The target was a DUF2493 domain-containing protein from Prevotellaceae: MYIAIVGSRNAGNINLAQELEKRINIMEGDAIVSGGARGIDTLAASYAKERNLKLIELRPDYAKYGRGATFIRNRAIVEAADMVVAFWDGESRGTKYSIDYANKIGRTTLIVSI

The starting binder was an antibody Fv, numbered sequentially along each chain, with heavy and light residues prefixed H: and L: and target residues left unprefixed: VH: EVQLVESGGGLVQPKGSLKLSCAASGFTFIAPRMNWVRQAPGKGLEWVARILGFGSNVVTYYADSVKDRFTISRDDSQSMLYLQMNNLKTEDTAMYYCVRSPFGYWGQGTSVTVSS VL: DIQMTQSPASLSASVGETVTITCRASGNINNRLAWFQQKQGKSPQLLVYNANNLADGVPSRFSGSGSGTQYSLKINSLQPEDFGSYYCQHSNAFSVTFGGGTKLEIK

Structure prediction before any mutation:
């Protein structure tokens, strides 16, 4: 299963592994999809490494897309996923876009307040 | 709505080559997980290849039966998925389906016959 | 790699009957299992994903169940349009495995 992890560049004090594993029975052969940014994305990368899971990082292409690169990348992350887990502070517009897009295209979406 | 239309199938001799195409429509074609799945006449389904990601982040996977002979690729600007098939064998004879993951979107298939 | 053993290979039933098709994985797949229907001459269509979730537009007479290594597709009150072939599928991040299929025929 491809599990996208999205969230703000400021992770705060979140225990990402605890929040994921109480909601999802993650297993060997699953993959983590993330954006490769700071904050939640860095915690997602560490989680994948610690659990020996595949990590697929989709980074923005600023050279090609300029200021739109982050939104295009966020759409691609959701497109690649079976399930989206959003660590959302209620304010991040990038995370809100990913939630709204995931719901629009019918991906299972879990929101973790931070 | 998502639509997938395969083309490029036909009759080809063993050791020959063939390139399949899949035209995607119904939305902006950016980085979905795309697959080829085949079905030999009277047989079950066999997964062939997967592609995901975009730009410098593209990832591909292949079934062992086709590894090093087949190449999956995509052109996001034209909403096209491809399967380059080289060194074809008679056991590659099948209907080939273009499939978007999650596996809810299948094309109609294109038929490939590998025969002398 | 995970292997999928699907049974029975063929099944005869009458309209209105209830049937169950079984799929066994060679190891724990933790509900990473889908069911597909293929009518003769047509491409496959998704019925069930994540072991027990019905895909959009699939009639409620279809249901998926199971956990671990054992999974089942149940079809209540068979209709004429339900005859065809059925496949289970396991997918992980780098490979996809289909069951051998079950041909469901009218008795």
């Amino acid at each position: 299963m491809y599990i996208a992890i999205v969230g703000s560049r400021n992770a705060g004090n979140i225990n990402l592994a605890q929040e994921l594993e109480k909601r999802i029975n993650i297993m060997e052969g699953d993959a983590i999809v993330s954006g490769g940014a700071r904050g939640i994305d860095t915690l997602a990368a560490s989680y994948a490494k610690e659990r020996n899971l595949k990590l697929i990082e989709l980074r923005p292409d600023y050279a090609k897309y300029g200021r739109g690169a982050t939104f295009i990348r966020n759409r691609a992350i959701v497109e690649a996923a079976d399930m989206v887990v959003a660590f959302w502070d209620g304010e991040s517009r990038g995370t809100k876009y990913s939630i709204d897009y995931a719901n629009k295209i019918g991906r299972t979406t879990l929101i973790v307040s931070i | 709505e998502v639509q997938l239309v395969e083309s490029g199938g036909g009759l080809v001799q063993p050791k020959g080559s063939l390139k399949l195409s899949c035209a995607a429509s119904g939305f902006t074609f950016i980085a979905p997980r795309m697959n080829w799945v085949r079905q030999a006449p009277g047989k079950g389904l066999e997964w062939v290849a997967r592609i995901l990601g975009f730009g410098s982040n593209v990832v591909t996977y292949y079934a062992d039966s086709v590894k090093d002979r087949f190449t999956i690729s995509r052109d996001d600007s034209q909403s096209m998925l491809y399967l380059q098939m080289n060194n074809l064998k008679t056991e590659d004879t099948a209907m080939y389906y273009c499939v978007r993951s999650p596996f809810g979107y299948w094309g109609q298939g294109t038929s490939v016959t590998v025969s002398s | 790699d995970i292997q999928m053993t699907q049974s029975p290979a063929s099944l005869s039933a009458s309209v209105g009957e209830t049937v169950t098709i079984t799929c066994r994985a060679s190891g724990n797949i933790n509900n990473r299992l889908a069911w597909f229907q293929q009518k003769q001459g047509k491409s496959p269509q998704l019925l069930v994903y994540n072991a027990n979730n019905l895909a959009d537009g699939v009639p409620s007479r279809f249901s998926g169940s199971g956990s671990g290594t054992q999974y089942s597709l149940k079809i209540n009150s068979l209709q004429p349009e339900d005859f065809g072939s059925y496949y289970c599928q396991h997918s992980n991040a780098f490979s996809v495995t289909f069951g051998g299929g079950t041909k469901l025929e009218i008795k």

Every structure and outcome here is a computational prediction, unconfirmed by experiment.

## L:Ala93 to Gly

Changing L:Ala93 to Gly gave a far worse predicted interface than the starting design's. This CDR-L3 alanine rested against the target's Tyr2 and Ala31, while its backbone hydrogen-bonded to Tyr2 and the Gly29 backbone. The variant had no reliable binding pose, perhaps because glycine both removed the methyl group and loosened that backbone.

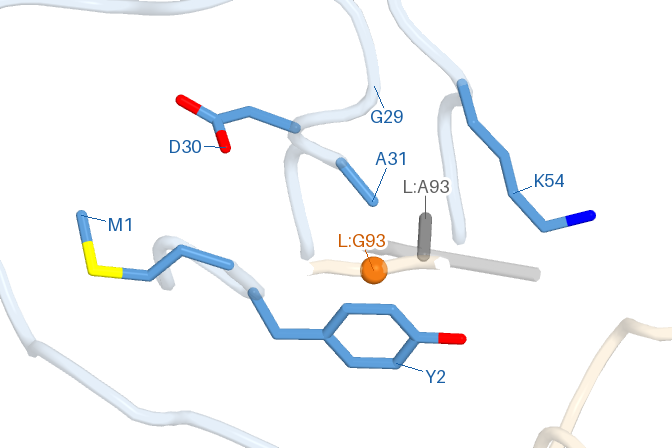
L:Ala93 to Gly near Tyr2, Gly29 and Ala31, with the old side chain in gray, the new residue in orange and target residues in blue. Only one of the repeated predictions is pictured each time, with dashes for its possible hydrogen bonds; a bond that most other predictions lack is treated as absent in the text.

## L:Ala93 to Met

In silico, affinity fell sharply when L:Ala93 was changed to Met, and the starting sequence remained the working design. Again, the antibody could not be placed with confidence. With both a smaller and a larger residue failing, the space beside Tyr2 and Ala31 seemed to suit something alanine-sized.

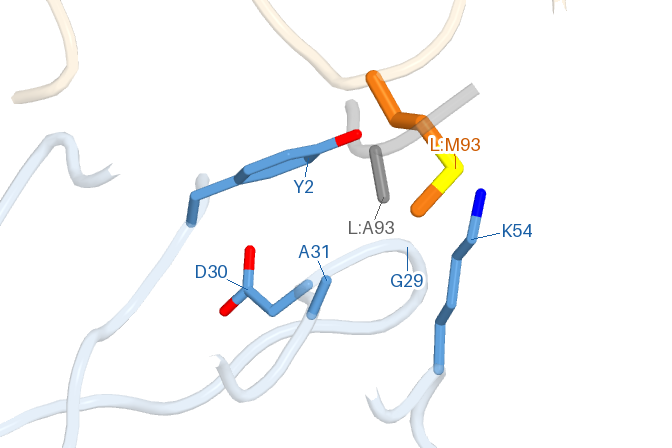
L:Ala93 to Met beside the target's Tyr2, Gly29, Ala31 and Lys54.

## H:Phe54 to Ala and H:Asn57 to Gln

The binder bearing H:Phe54 to Ala and H:Asn57 to Gln was predicted to stick far less well than the working design. In CDR-H2, the phenylalanine had lain against the helical residues Arg73 and Ala76, and the asparagine against Leu58. No convincing complex emerged. Losing the ring's broad surface was a plausible cause, but neither substitution was tested alone.

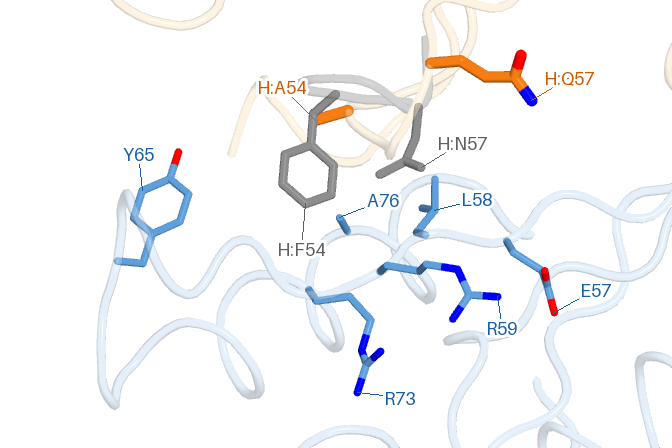
H:Phe54 to Ala and H:Asn57 to Gln, overlaid on the earlier pose near Leu58, Arg73 and Ala76.

## H:Gly53 to Ile and L:Asn92 to Val

I'd call H:Gly53 to Ile with L:Asn92 to Val a heavy loss for predicted binding. The valine kept the asparagine's contact with Gly29, while the isoleucine found no stable partner where glycine had grazed Leu58. H:Phe54 gained Ile56 and Ala80, but H:Leu52 lost Ile56, H:Asn57 lost Leu58 and H:Pro102 lost Arg107. Added bulk may have reshaped CDR-H2, though the two effects could not be separated.

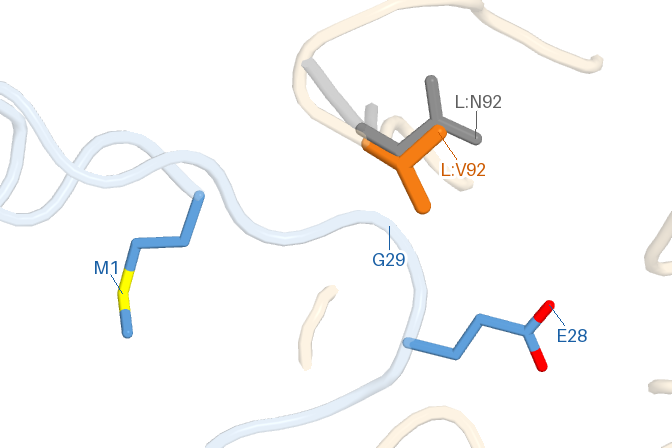
L:Asn92 to Val beside the target's Met1, Glu28 and Gly29.

## H:Arg50 to Pro

With H:Arg50 changed to Pro, the modelled interface was much poorer than the working design's. The arginine had only brushed Tyr2, so lost contact hardly explained why no dependable pose remained. Proline, which restricts the backbone and lacks an amide hydrogen, may have distorted the base of CDR-H2.

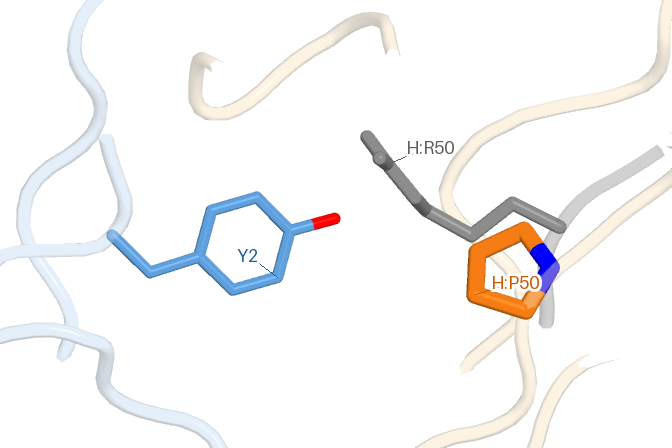
H:Arg50 to Pro next to the target's Tyr2.

## H:Ala31 to Ser

Computed affinity declined for the H:Ala31 to Ser variant. The CDR-H1 alanine had nestled against Ala76 on a target helix, whereas serine only skimmed Glu79. A polar hydroxyl was probably a poor match for that small nonpolar contact.

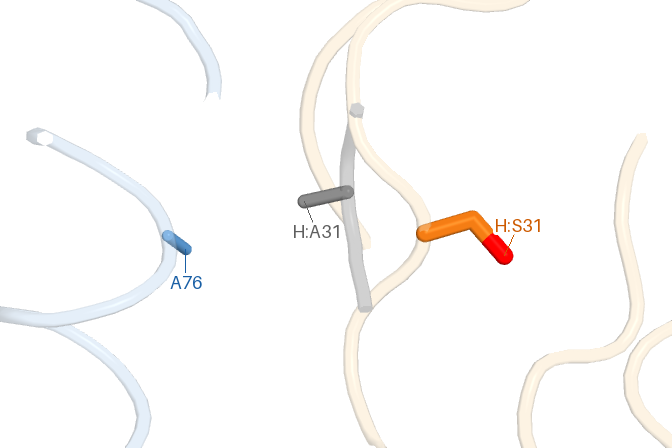
H:Ala31 to Ser next to the target's Ala76.

## H:Arg33 to Tyr and L:Arg32 to Gly

The binder carrying H:Arg33 to Tyr and L:Arg32 to Gly was expected to hold the target far more weakly. H:Arg33 had formed a salt bridge with Asp82, lain against Tyr2 and Ala80, and hydrogen-bonded to the Ala80 backbone. L:Arg32 had similarly paired with Asp30, contacted Met1 and Met27, and hydrogen-bonded to the Asn25 backbone. The variant had no trustworthy pose, suggesting that at least one of these arginines was an anchor.

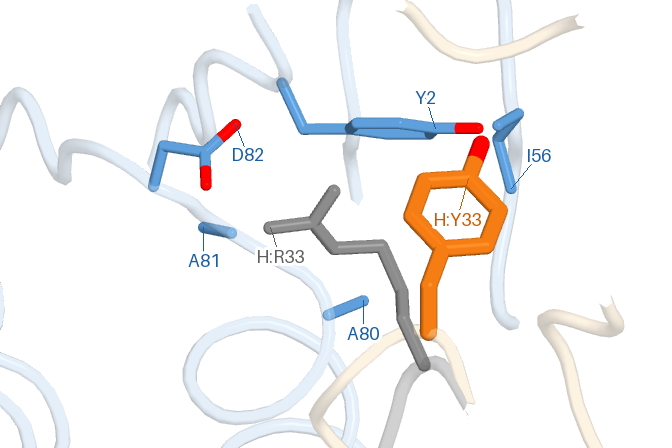
H:Arg33 to Tyr, overlaid on the earlier pose near Tyr2, Ala80 and Asp82.

## L:Phe94 to Leu

I'd count L:Phe94 to Leu as a big loser for modelled binding. The CDR-L3 ring had leaned on Lys54, in a target strand, and with leucine the antibody's placement became uncertain. An aromatic face can attract a lysine's positive charge, so a purely aliphatic replacement may have offered too little.

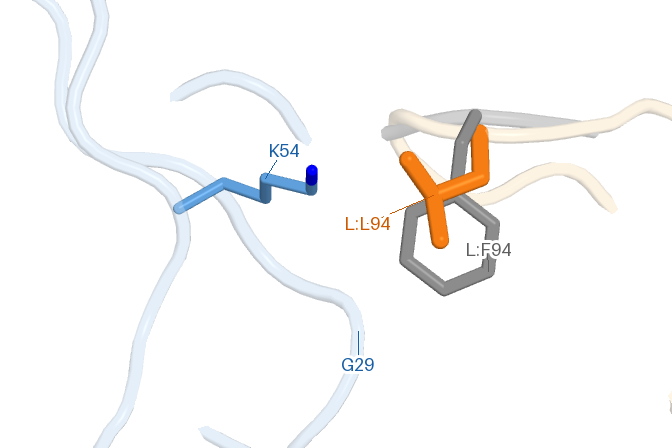
L:Phe94 to Leu, overlaid on the earlier pose near Gly29 and Lys54.

## H:Pro32 to Lys

The predicted interface for H:Pro32 to Lys was far worse than the working design's. The CDR-H1 proline had made only glancing contact with Glu79. Although lysine could in principle pair with that acid, no credible pose resulted. Its length, or its charge near Arg107, may have been hard to accommodate.

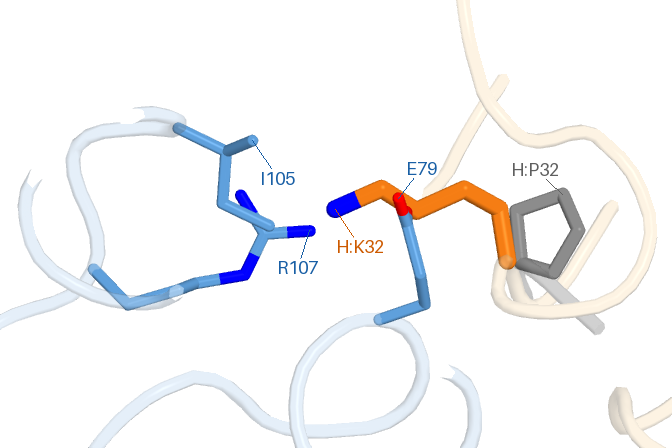
H:Pro32 to Lys, overlaid on the earlier pose near Glu79, Ile105 and Arg107.

## H:Pro102 to Phe

In silico, changing H:Pro102 to Phe caused a steep drop in affinity. The CDR-H3 proline had sat against Arg107, and the variant lacked a well-defined binding mode. The large aromatic ring may have crowded this spot.

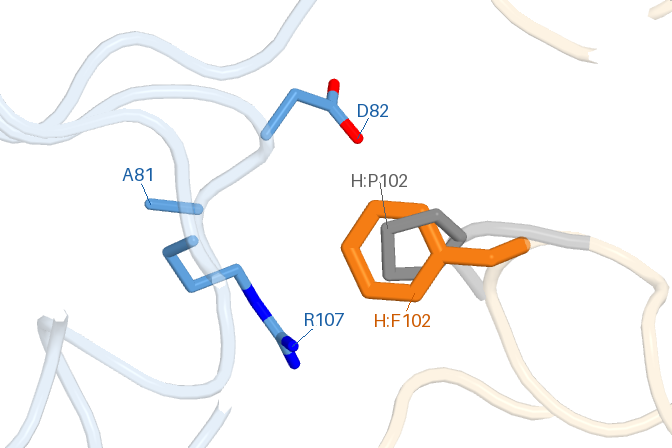
H:Pro102 to Phe beside the target's Ala81, Asp82 and Arg107.

## L:Phe94 to Asp

The binder bearing L:Phe94 to Asp was predicted to stick better, and it became the working design. Aspartate preserved the contact with Lys54 and added a salt bridge to it. Together with the leucine result, this suggested that complementing the lysine's charge mattered more than hydrophobic bulk.

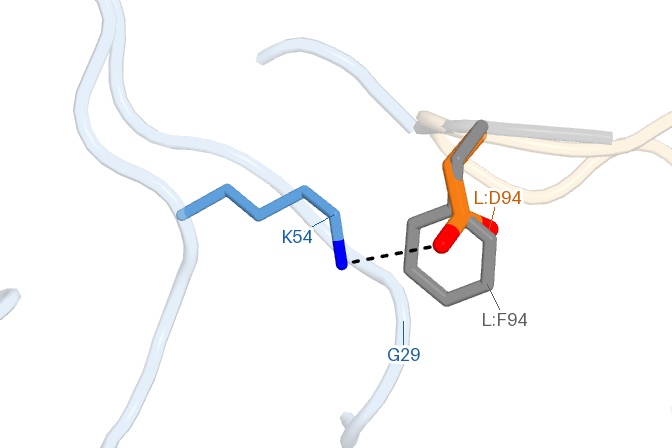
L:Phe94 to Asp beside the target's Gly29 and Lys54.

## H:Leu52 to Val

I'd call H:Leu52 to Val a winner for predicted binding, and it was carried forward alongside L:Asp94. In the working design, this CDR-H2 leucine had contacted Tyr2 but no longer Ile56. Valine reached both, so its shorter, branched shape apparently fitted these strand residues more neatly.

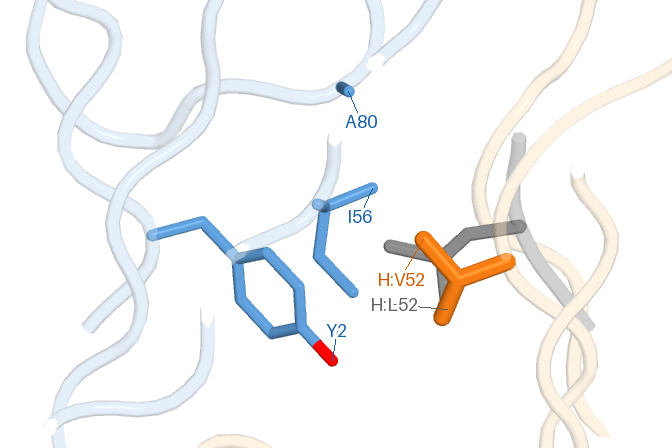
H:Leu52 to Val among the target's Tyr2, Ile56 and Ala80.

## H:Ala31 to Gly and H:Pro102 to Glu

Combining H:Ala31 to Gly with H:Pro102 to Glu improved the modelled interface, and both joined the working design. By then the alanine had no consistent partner, and glycine lightly touched Ala76, Glu79 and Ala80. The glutamate gave up proline's contact with Arg107 and only grazed Asp82, while L:Ala93 gained contact with Lys54. These contacts did not clearly explain the gain, and neither substitution could take the credit alone.

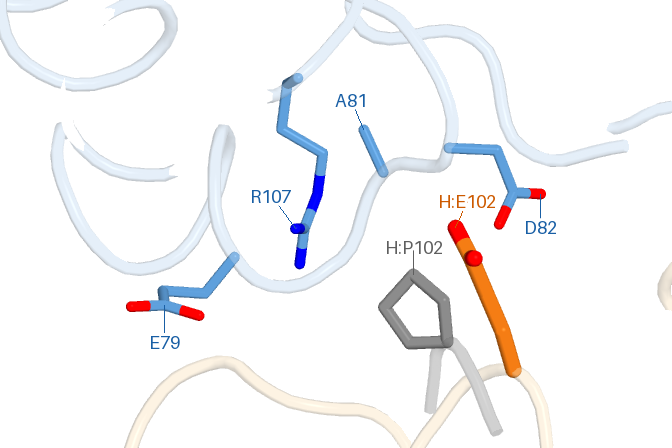
H:Pro102 to Glu near the target's Glu79, Asp82 and Arg107.

## H:Phe54 to Glu and L:Asn92 to Tyr

With H:Phe54 changed to Glu and L:Asn92 to Tyr, computed affinity fell below the working design's. Tyrosine maintained the contact with Gly29. The phenylalanine had covered Leu58, Arg73 and Ala76, but glutamate merely brushed Leu58, Arg59, Tyr65 and Ala76, forming no salt bridge with either arginine. Lost ring packing seemed the likelier cause, although the tyrosine could have contributed.

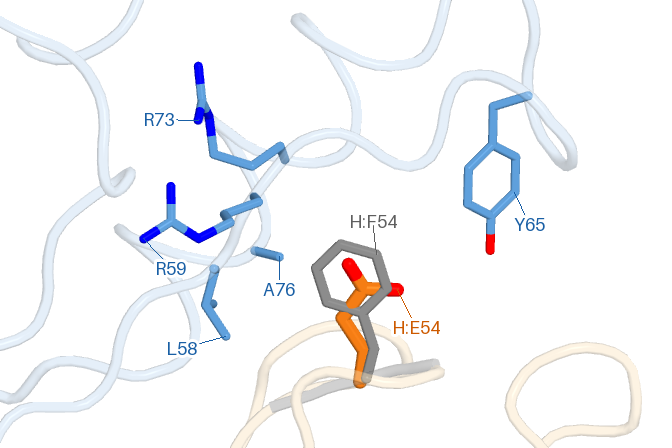
H:Phe54 to Glu among the target's Leu58, Arg59, Tyr65, Arg73 and Ala76.

## H:Pro32 to Ala

The binder carrying H:Pro32 to Ala was expected to stick about as well as the working design, which stayed unchanged. Proline had by then settled against Glu79, which alanine scarcely reached, and H:Arg50 also lost its packing with Tyr2. Perhaps in compensation, H:Thr28 contacted Glu79 and hydrogen-bonded to Tyr101, and H:Gly31 formed a hydrogen bond with Ala80, backbone to backbone. Proline's rigidity therefore seemed dispensable when the replacement was small.

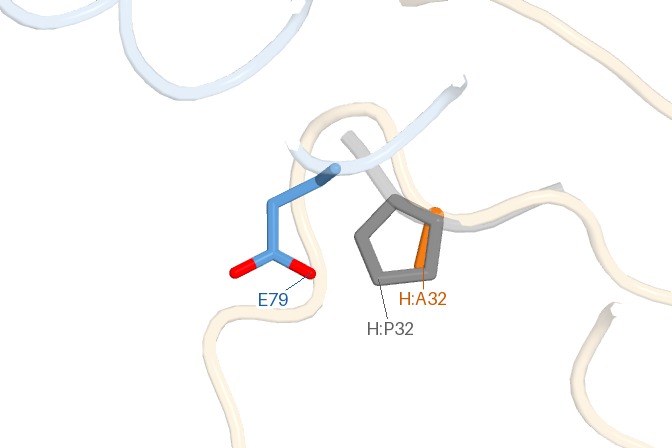
H:Pro32 to Ala next to the target's Glu79.

## The final design and what the target wanted

The best design combined L:Phe94 to Asp, H:Leu52 to Val, H:Ala31 to Gly and H:Pro102 to Glu. It had a confidently modelled interface and was predicted to bind far better than the start.

Its sequence was: VH: EVQLVESGGGLVQPKGSLKLSCAASGFTFIGPRMNWVRQAPGKGLEWVARIVGFGSNVVTYYADSVKDRFTISRDDSQSMLYLQMNNLKTEDTAMYYCVRSEFGYWGQGTSVTVSS VL: DIQMTQSPASLSASVGETVTITCRASGNINNRLAWFQQKQGKSPQLLVYNANNLADGVPSRFSGSGSGTQYSLKINSLQPEDFGSYYCQHSNADSVTFGGGTKLEIK

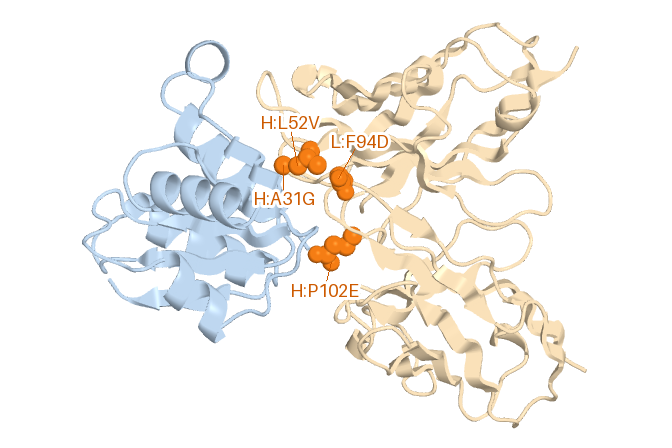
The final complex, with the target in pale blue, the binder in pale orange and the side chains that differ from the start as orange spheres.

The predictions favored opposite charges placed where they could form salt bridges: H:Arg33 with Asp82, L:Arg32 with Asp30 and L:Asp94 with Lys54. Around Tyr2 they preferred compact nonpolar side chains, with H:Val52 also reaching Ile56 and L:Ala93 adding backbone hydrogen bonds. The aromatic H:Phe54 appeared worth keeping over Leu58, Arg73 and Ala76, although it and the two arginines were only ever replaced in double substitutions. H:Ile30 against Tyr65 and Ile72 extended the packing, and hydrogen bonds joined H:Arg50 to Tyr2, H:Asn57 to the Arg59 backbone and L:Asn30 to Asn25.

Small residues suited H:31 and H:32, with H:Gly31 and H:Glu102 supported only as a pair. The predictions argued against serine at H:31, lysine at H:32, proline at H:50, phenylalanine at H:102, leucine at L:94, glycine or methionine at L:93 and, less certainly, added bulk at H:53.